Antibody variants against a bdelloid bis(5'-nucleosyl)-tetraphosphatase

The binder, an antibody Fv, covers a loop, the strand that follows it and part of a nearby helix on the asymmetrical bis(5'-nucleosyl)-tetraphosphatase from Bdelloidea. All structures and binding effects described here are predicted by computation rather than measured.

Target sequence: MSKRIAAGFIIFRRLERNPIEYLLLQTSYGEHHWTPPKGHLDKGESPLQAAQRETQEEAGLDKNDLEYYNKFEEKITYDVNGRPKHVFYYLACIRNAQQSIKLSYEHQNLIWSNLQDACHLVKHNEMQNVLRKAEEFIQNYKK

Starting design: VH: EVTLKESGPALVKPTQTLTLTCTFSGFSVSDKGAILGWIRQPPGKALEWLANIGLGGPKLYNPSLKNRLTISKDTSKNQVVLTMTNMDPVDTATYYCARIEQAALAVWGQGTMVTVSS VL: DIQMTQSPSSLSASVGDRVTITCLASEDIYKQVAWYQQKPGKAPKLLIYAAYNLQSGVPSRFSGSGSGTDYTLTISSLQPEDFATYYCQQTFKYPRTFGGGTKVEIK

Modelled complex:
């Protein structure tokens, strides 16, 4: 099926004197998985366009709310019901760390968590690896 | 400023259906991210979550109440409605409507006391 | 369902005292705990969300701490208006569940 490709944003915030925190959303359906904002590509979308649209739809964050890091792009593959699913992840920092997140009906919960807690929540090793790569990228980023 | 006000009967007989209305203001009914919830508190006892509704449509219910609950919205009236069937004296409580922000119950109505008695 | 065990159930304190109230969750809740204050005849009022974050308009003498399953609300210097019942709530899973409450009374 053509819905085997999705895209999303790893969204982080910087807190004063605190570790970097990542935004995770919990689905309101199924097994209530925790993931960054993501969704399937619509007809004619690039993965980045889908990630931007899904971030606005699922978290209420538009381009003006985010600082996009164009040198970060990761693709993961994981198994859902015996078939592979592909997700492209991009990276952005929320400009205002105190900005409220506006959930859509597809999500029932949100969390801002450090890397360790985020990895425990997401379950899939491939998603854990992408979060670790995001942290490494952020820590090594040069202006 | 967000405000919430509960309304409904103060007295209900056992087996009857309770209908409670929460009238809200201070935010747009088109705000799909807005979530309202119902919580009750029996006299002298702890709080119990009943149900949530997102203005975008999703609904969640406390499973302990065995499908006795129905939550709905009437966006033309800025209202959320909770229906609870087969009322029993143990359901006597103050019923609260609240706005959920950051996963917590950020703004509460003043509550409405419902007594279930013959 | 996640059980929240709140302690103590009541305490007596004087104005100016430091007060601590504890909630234990039956499983890790990843800092997803809220604290509420309730005065007699009134609705609860949110004090703290996500373990540490002070709700707008709440005095800075209120603070939250903890991780894993253990969470604490602290009032650094009790004021006359702080005599109330306090509740914790886990905000990690549905159904949402509350602690049994802690009544803070004047000594």
């Amino acid at each position: 099926m053509s819905k085997r490709i999705a895209a999303g944003f790893i969204i982080f915030r910087r807190l004063e004197r605190n570790p970097i925190e990542y935004l995770l959303l919990q689905t309101s359906y199924g097994e209530h998985h925790w993931t960054p904002p993501k969704g399937h590509l619509d007809k004619g979308e690039s993965p980045l366009q889908a990630a931007q649209r899904e971030t606005q739809e699922e978290a209420g964050l538009d381009k003006n709310d985010l600082e996009y890091y164009n040198k970060f792009e990761e693709k993961i593959t994981y198994d859902v019901n015996g078939r592979p699913k592909h997700v492209f992840y991009y990276l952005a920092c929320i400009r205002n760390a105190q900005q409220s997140i506006k959930l859509s009906y597809e999500h029932q919960n949100l969390i801002w968590s450090n890397l360790q807690d985020a990895c425990h929540l997401v379950k899939h090793n491939e998603m854990q690896n992408v979060l670790r790569k995001a942290e490494e990228f952020i820590q090594n980023y040069k202006k | 400023e967000v405000t919430l006000k509960e309304s409904g009967p103060a007295l209900v007989k056992p087996t009857q259906t309770l209908t409670l209305t929460c009238t809200f203001s201070g935010f747009s009914v088109s705000d799909k991210g807005a979530i309202l919830g119902w919580i009750r508190q029996p006299p002298g006892k702890a709080l119990e979550w009943l149900a949530n509704i997102g203005l975008g449509g999703p609904k969640l219910y406390n499973p302990s109440l065995k499908n006795r609950l129905t939550i709905s919205k009437d966006t033309s009236k800025n209202q959320v409605v909770l229906t609870m069937t087969n009322m029993d004296p143990v359901d006597t409580a103050t019923y609260y409507c609240a706005r959920i922000e950051q996963a917590a119950l950020a703004v509460w109505g003043q509550g409405t006391m419902v007594t279930v008695s013959s | 369902d996640i059980q929240m065990t709140q302690s103590p159930s009541s305490l007596s304190a004087s104005v100016g005292d430091r007060v601590t109230i504890t909630c234990l969750a039956s499983e890790d809740i990843y800092k997803q705990v809220a604290w509420y204050q309730q005065k007699p005849g009134k609705a609860p009022k949110l004090l703290i969300y996500a373990a540490y974050n002070l709700q707008s308009g709440v005095p800075s003498r209120f603070s939250g701490s903890g991780s894993g399953t253990d969470y604490t609300l602290t009032i650094s210097s009790l004021q006359p208006e702080d005599f109330a019942t306090y509740y914790c709530q886990q905000t990690f899973k549905y159904p949402r569940t509350f602690g049994g409450g802690t009544k803070v009374e004047i000594k």

Numbering runs sequentially along each chain. Binder residues are marked heavy or light, and unmarked residues belong to the target. Each candidate is made from, and compared with, the working design, meaning the best so far.

The first candidate combines heavy P58→N in CDR-H2 with heavy A103→N in CDR-H3. The proline rests against Y105, while the alanine has no lasting contact. The pair is predicted to boost binding and is carried forward. Heavy N58 brushes L103, S104, Y105 and H107, heavy N103 hydrogen-bonds to the L110 backbone, and light N53 gains a bond to N18. The added hydrogen bonds may help, but this comparison cannot separate the two mutations.

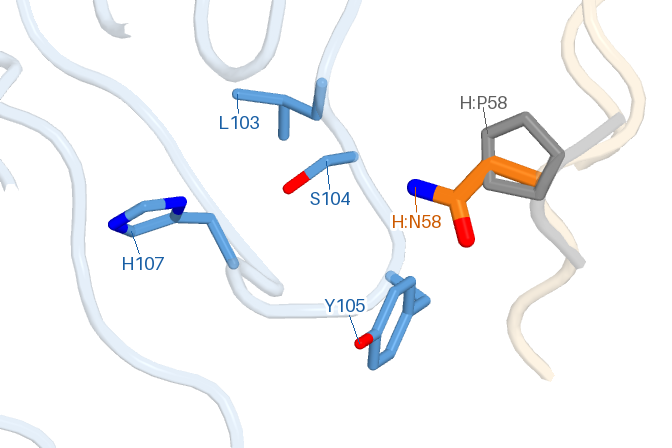
Heavy P58→N near L103, S104, Y105 and H107, with the old binder laid onto the new pose, the old side chain gray, the new one orange and target residues blue. In every panel, a dashed line is a polar contact in that particular model; only those that persist from model to model count as bonds in the text.

Light Y94→F removes the hydroxyl from a CDR-L3 ring lying against N109. Predicted binding is about the same, and the working design stands. Phenylalanine keeps the contact, suggesting that the hydroxyl adds little.

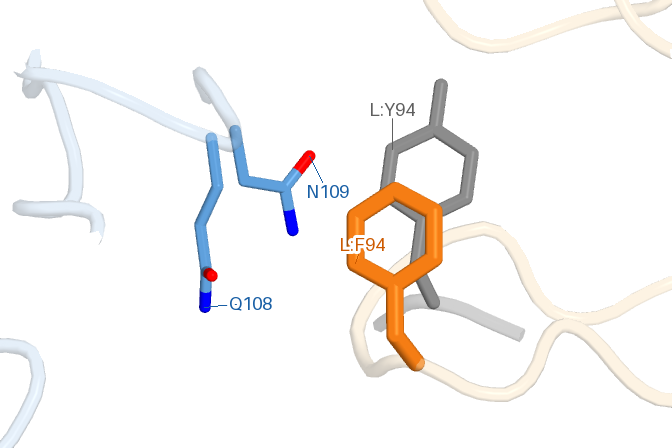
Light Y94→F beside Q108 and N109.

Light Q32→E puts an acid in place of a CDR-L1 amide that sits against I111. This candidate is predicted to bind far more weakly and is dropped. It has no reliable pose to inspect, though burying a charge beside a hydrophobic side chain is plausibly costly.

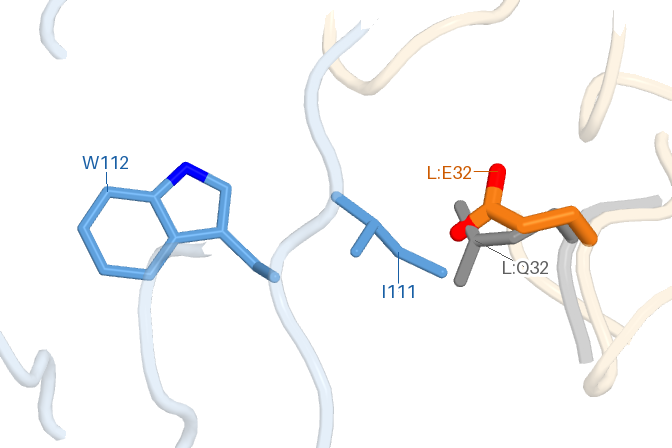
Light Q32→E with I111 and W112.

Light K93→T shortens a CDR-L3 residue that only grazes N109. Binding is predicted to hold level, so lysine stays. Threonine grazes the same residue, and neither length nor charge seems important here.

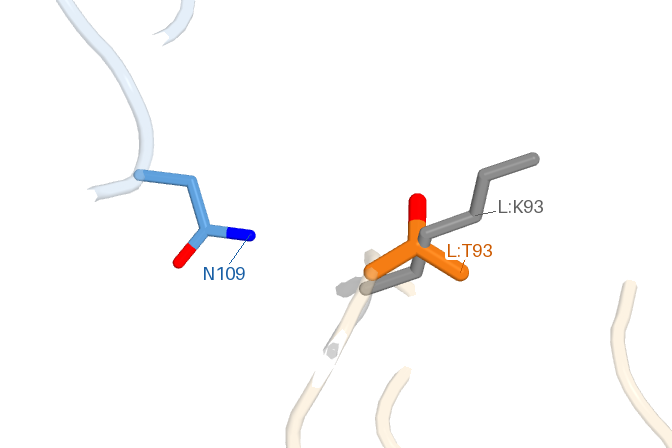
Light K93→T next to N109.

Heavy N58→R replaces the asparagine that skims L103, S104, Y105 and H107. Little change in binding is predicted, and asparagine is retained. Arginine bonds to the H107 backbone and lies against Q108, gains perhaps offset by the cost of ordering a long, flexible side chain.

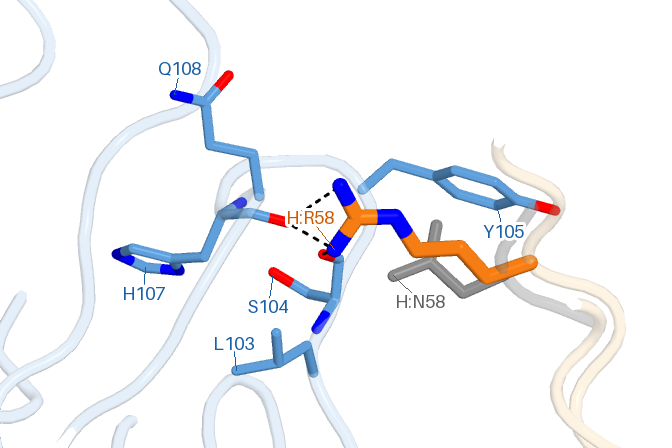
Heavy N58→R among L103, S104, Y105, H107 and Q108.

Light R96→Y exchanges a CDR-L3 arginine in faint contact with N109 for an aromatic residue. The mutation is predicted to diminish binding and is left out. Tyrosine only brushes Q108 and N109. The light T91 backbone gains a bond to N109, while light N53 loses its bond to N18. A rigid ring may fit here less well than a flexible, charged chain.

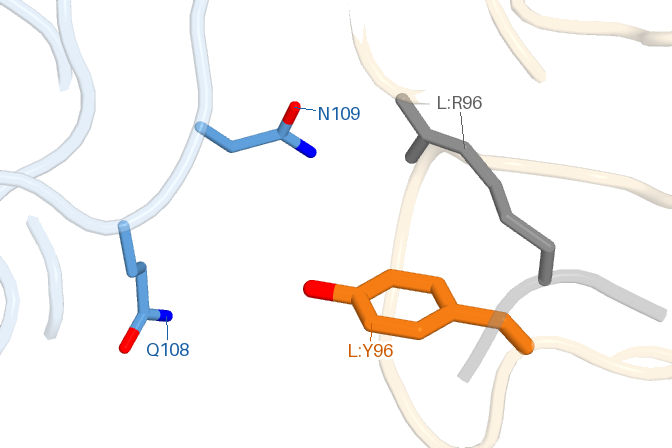
Light R96→Y beside Q108 and N109.

Heavy G33→Y adds a large side chain in CDR-H1, where glycine scarcely reaches S100, I101 and K102. The candidate is predicted to bind more tightly and becomes the working design. Tyrosine lies against K102 and L103 and hydrogen-bonds to the Q56 backbone. Heavy Q102 now meets S100 and bonds to the I101 backbone, and light Y94 settles against Q108, although the light N53 bond to N18 disappears. The ring probably fills empty space and helps seat neighboring loops.

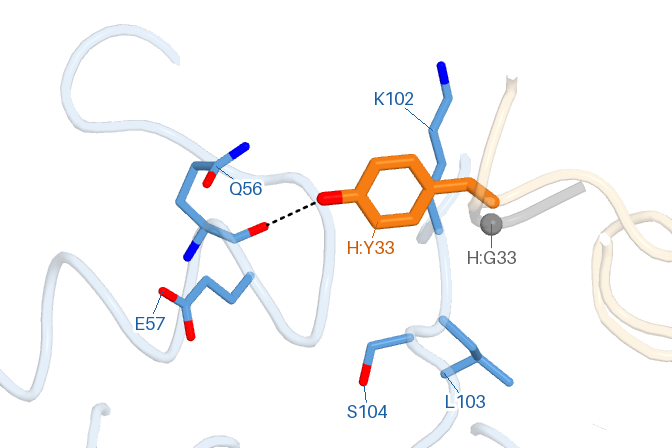
Heavy G33→Y near Q56, K102 and L103, with the old binder laid onto the new pose.

Light Y94→F is tried in this new setting, where the tyrosine touches Q108. Predicted binding is essentially unchanged, so tyrosine remains. Phenylalanine covers Q108 too, and heavy Y33 picks up S104. The hydroxyl again appears dispensable.

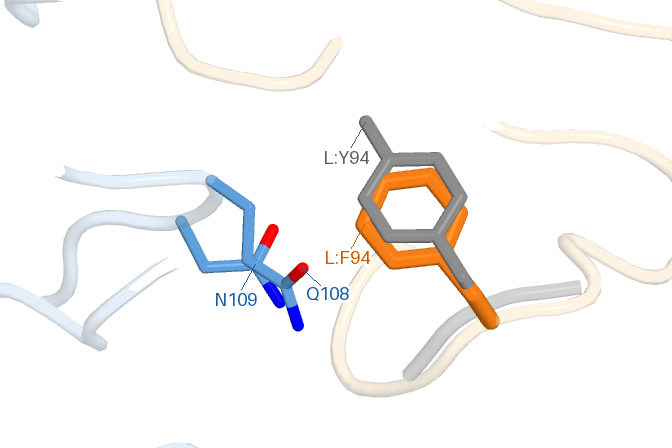
Light Y94→F with Q108 and N109.

Light R96→Y is also revisited, with the arginine now hydrogen-bonded to N109. The candidate is predicted to bind more weakly and is set aside. Tyrosine merely grazes Q108, and light Y94 loses its contact there. New bonds to N109 from heavy N103 and the light T91 backbone apparently fail to make up for these losses.

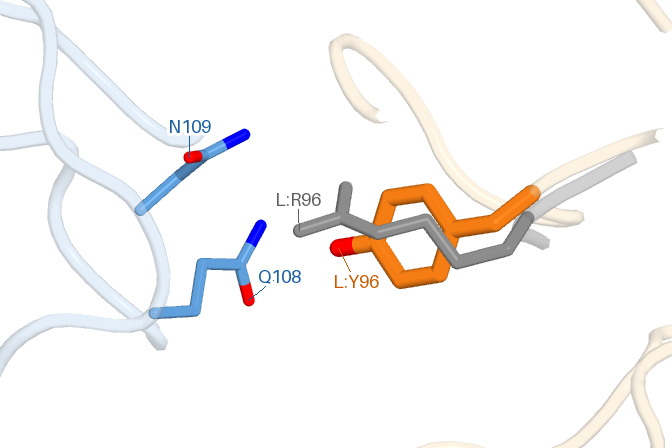
Light R96→Y near Q108 and N109.

Light F92→T and light Y94→S together trade two CDR-L3 rings for small polar groups. The phenylalanine nestles against W34 and L121 and bonds through its backbone to N109, while the tyrosine covers Q108. The pair is predicted to diminish binding greatly and is discarded. No dependable pose emerges. Lost aromatic packing is a likely cause, though each mutation's share is unknown.

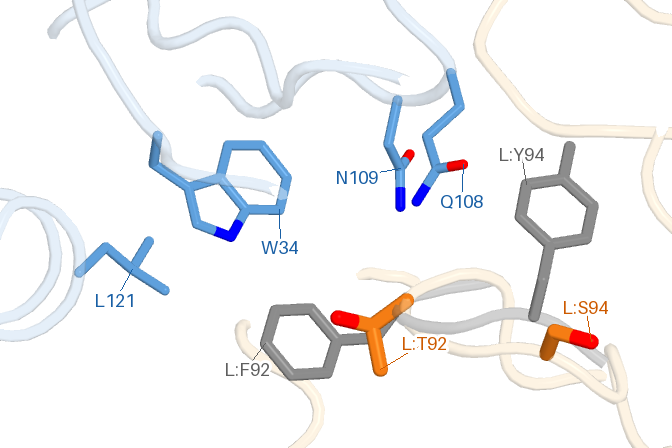
Light F92→T and light Y94→S with W34, Q108, N109 and L121.

Light R96→K substitutes another basic residue for the arginine bonded to N109. Binding is predicted to be comparable, and arginine stays. Lysine preserves the bond, the light T91 backbone adds another to N109, and light D28 comes near the like-charged D117. Set beside the tyrosine results, this suggests a preference for a flexible, positive hydrogen-bond donor.

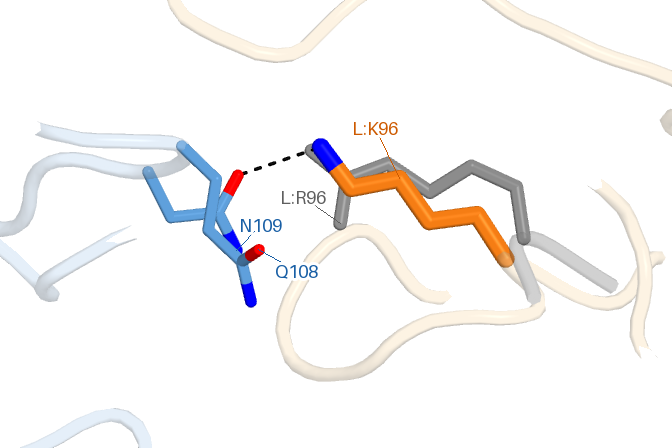
Light R96→K beside Q108 and N109.

Heavy Y33→D puts a short acid in place of the ring that touches K102 and L103 and bonds to the Q56 backbone. This candidate is predicted to bind much more weakly and is not kept. Aspartate retains only the K102 contact, so any attraction to that lysine seems a poor substitute for the ring's reach.

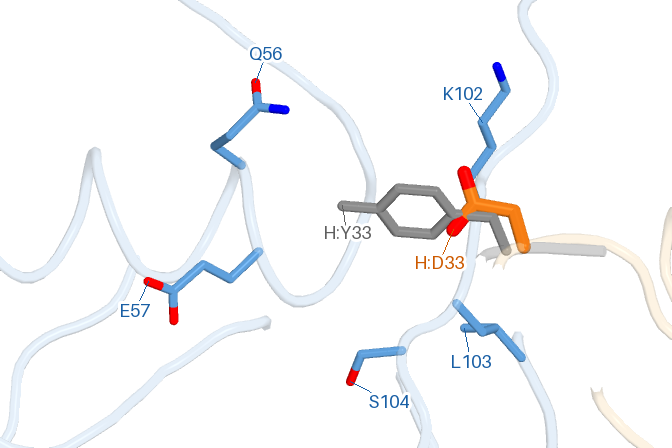
Heavy Y33→D with Q56, E57, K102, L103 and S104.

Heavy Y33→L replaces the same tyrosine, spanning Q56, K102 and L103, with a branched hydrophobic residue. It is predicted to diminish binding sharply, and tyrosine remains. Leucine also holds only K102. Hydrophobicity alone appears insufficient without tyrosine's length, flat face or hydroxyl.

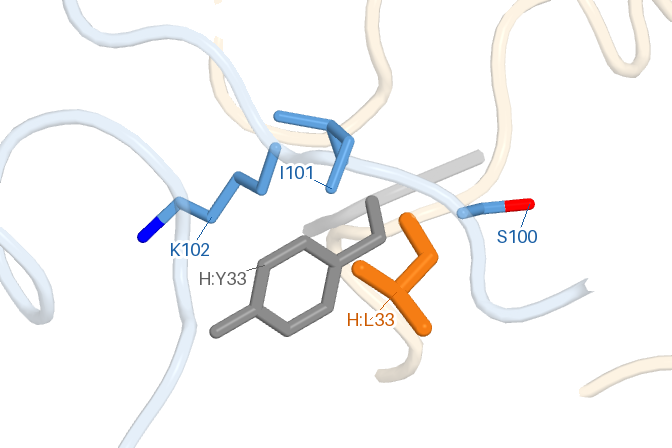
Heavy Y33→L near S100, I101 and K102, with the old binder laid onto the new pose.

Heavy N103→G removes the side chain bonded to the L110 backbone. The candidate is predicted to bind more weakly, so asparagine is kept. Glycine makes no stable contact, although heavy N58 gains a bond to S28. This supports a contribution from heavy N103 itself, though extra loop flexibility from glycine could also hurt.

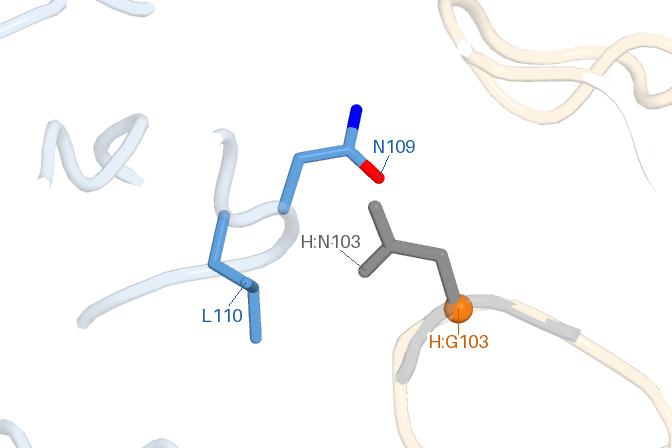
Heavy N103→G beside N109 and L110.

Light Y30→H shrinks a CDR-L1 ring that lies along the helix residues D117, H120 and L121 and hydrogen-bonds to H120. The mutation is predicted to diminish binding and is dropped. Histidine touches I111 and L121, giving up D117 and H120. Reduced coverage of the helix probably outweighs the contacts that heavy Y33 gains with S104 and the E57 backbone.

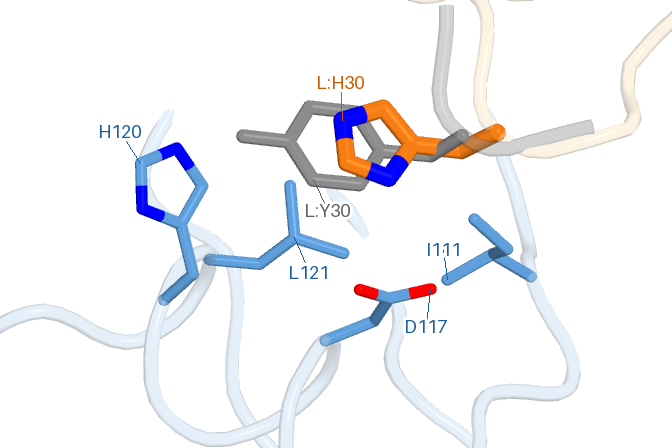
Light Y30→H with I111, D117, H120 and L121.

Heavy G54→H introduces a ring at a CDR-H2 position with no persistent target contact. It is predicted to boost binding and joins the working design. Histidine hydrogen-bonds to the backbone of L103, S104 and Y105 and rests against the latter two. Heavy Y33 also reaches S104, and heavy N58 bonds to S28. Imidazole can both donate and accept hydrogen bonds, which likely suits this loop's exposed backbone.

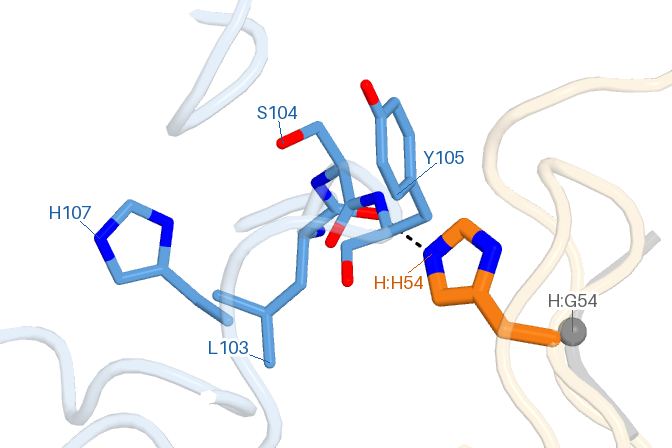
Heavy G54→H among L103, S104, Y105 and H107.

Heavy G56→L and heavy L60→Y enlarge two CDR-H2 residues that skim Y105 and Q108, respectively. Predicted binding stays about level, and neither is adopted. The new leucine still only skims Y105, while tyrosine lies against Q108 and bonds to it. Heavy Y33 bonds to the Q56 backbone and heavy I35 meets L103, but heavy N58 loses its hold on Y105 and shifts its S28 bond to the backbone. Gains and losses may cancel.

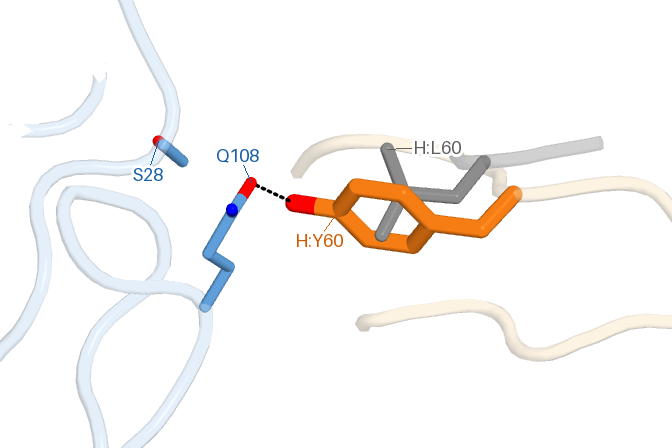
Heavy L60→Y with S28 and Q108.

The best design overall carries heavy G33→Y, G54→H, P58→N and A103→N, with the light chain unchanged. It is predicted to bind far more tightly than the start, and its interface is modelled with confidence.

Final design: VH: EVTLKESGPALVKPTQTLTLTCTFSGFSVSDKYAILGWIRQPPGKALEWLANIHLGGNKLYNPSLKNRLTISKDTSKNQVVLTMTNMDPVDTATYYCARIEQNALAVWGQGTMVTVSS VL: DIQMTQSPSSLSASVGDRVTITCLASEDIYKQVAWYQQKPGKAPKLLIYAAYNLQSGVPSRFSGSGSGTDYTLTISSLQPEDFATYYCQQTFKYPRTFGGGTKVEIK

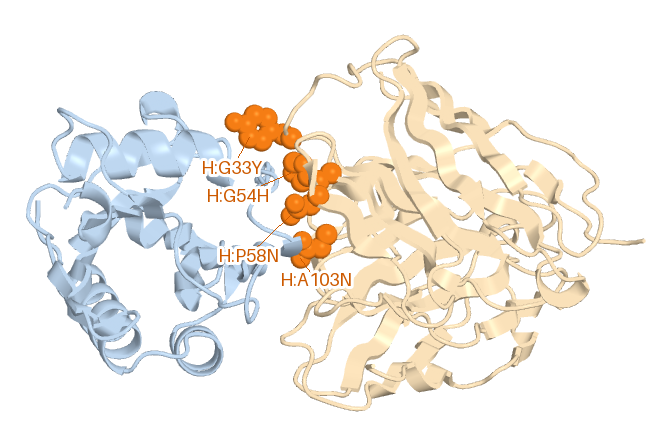
The final complex, with the target pale blue, the binder pale orange and side chains that differ from the start as orange spheres.

Against this target, the predictions favor heavy-chain side chains that reach the loop and strand from S100 to L110, often bonding to backbone. These are tyrosine at heavy 33 across K102 to S104, histidine at heavy 54 along L103 to Y105, and asparagine at heavy 103 against L110, supported by heavy Q102 at I101. On the light chain, they favor tyrosine at 30 on the helix, neutral glutamine at 32 beside I111, arginine or lysine at 96 for N109, and rings at 92 and 94, whose removal is tested only jointly.

Heavy 58 accepts asparagine or arginine, light 93 lysine or threonine, and light 94 tyrosine or phenylalanine. Extra contacts with Q108 bring no clear predicted benefit. The changes to avoid are an acid at light 32, aspartate or leucine at heavy 33, loss of both CDR-L3 rings and, less severely, tyrosine at light 96, histidine at light 30 or glycine at heavy 103.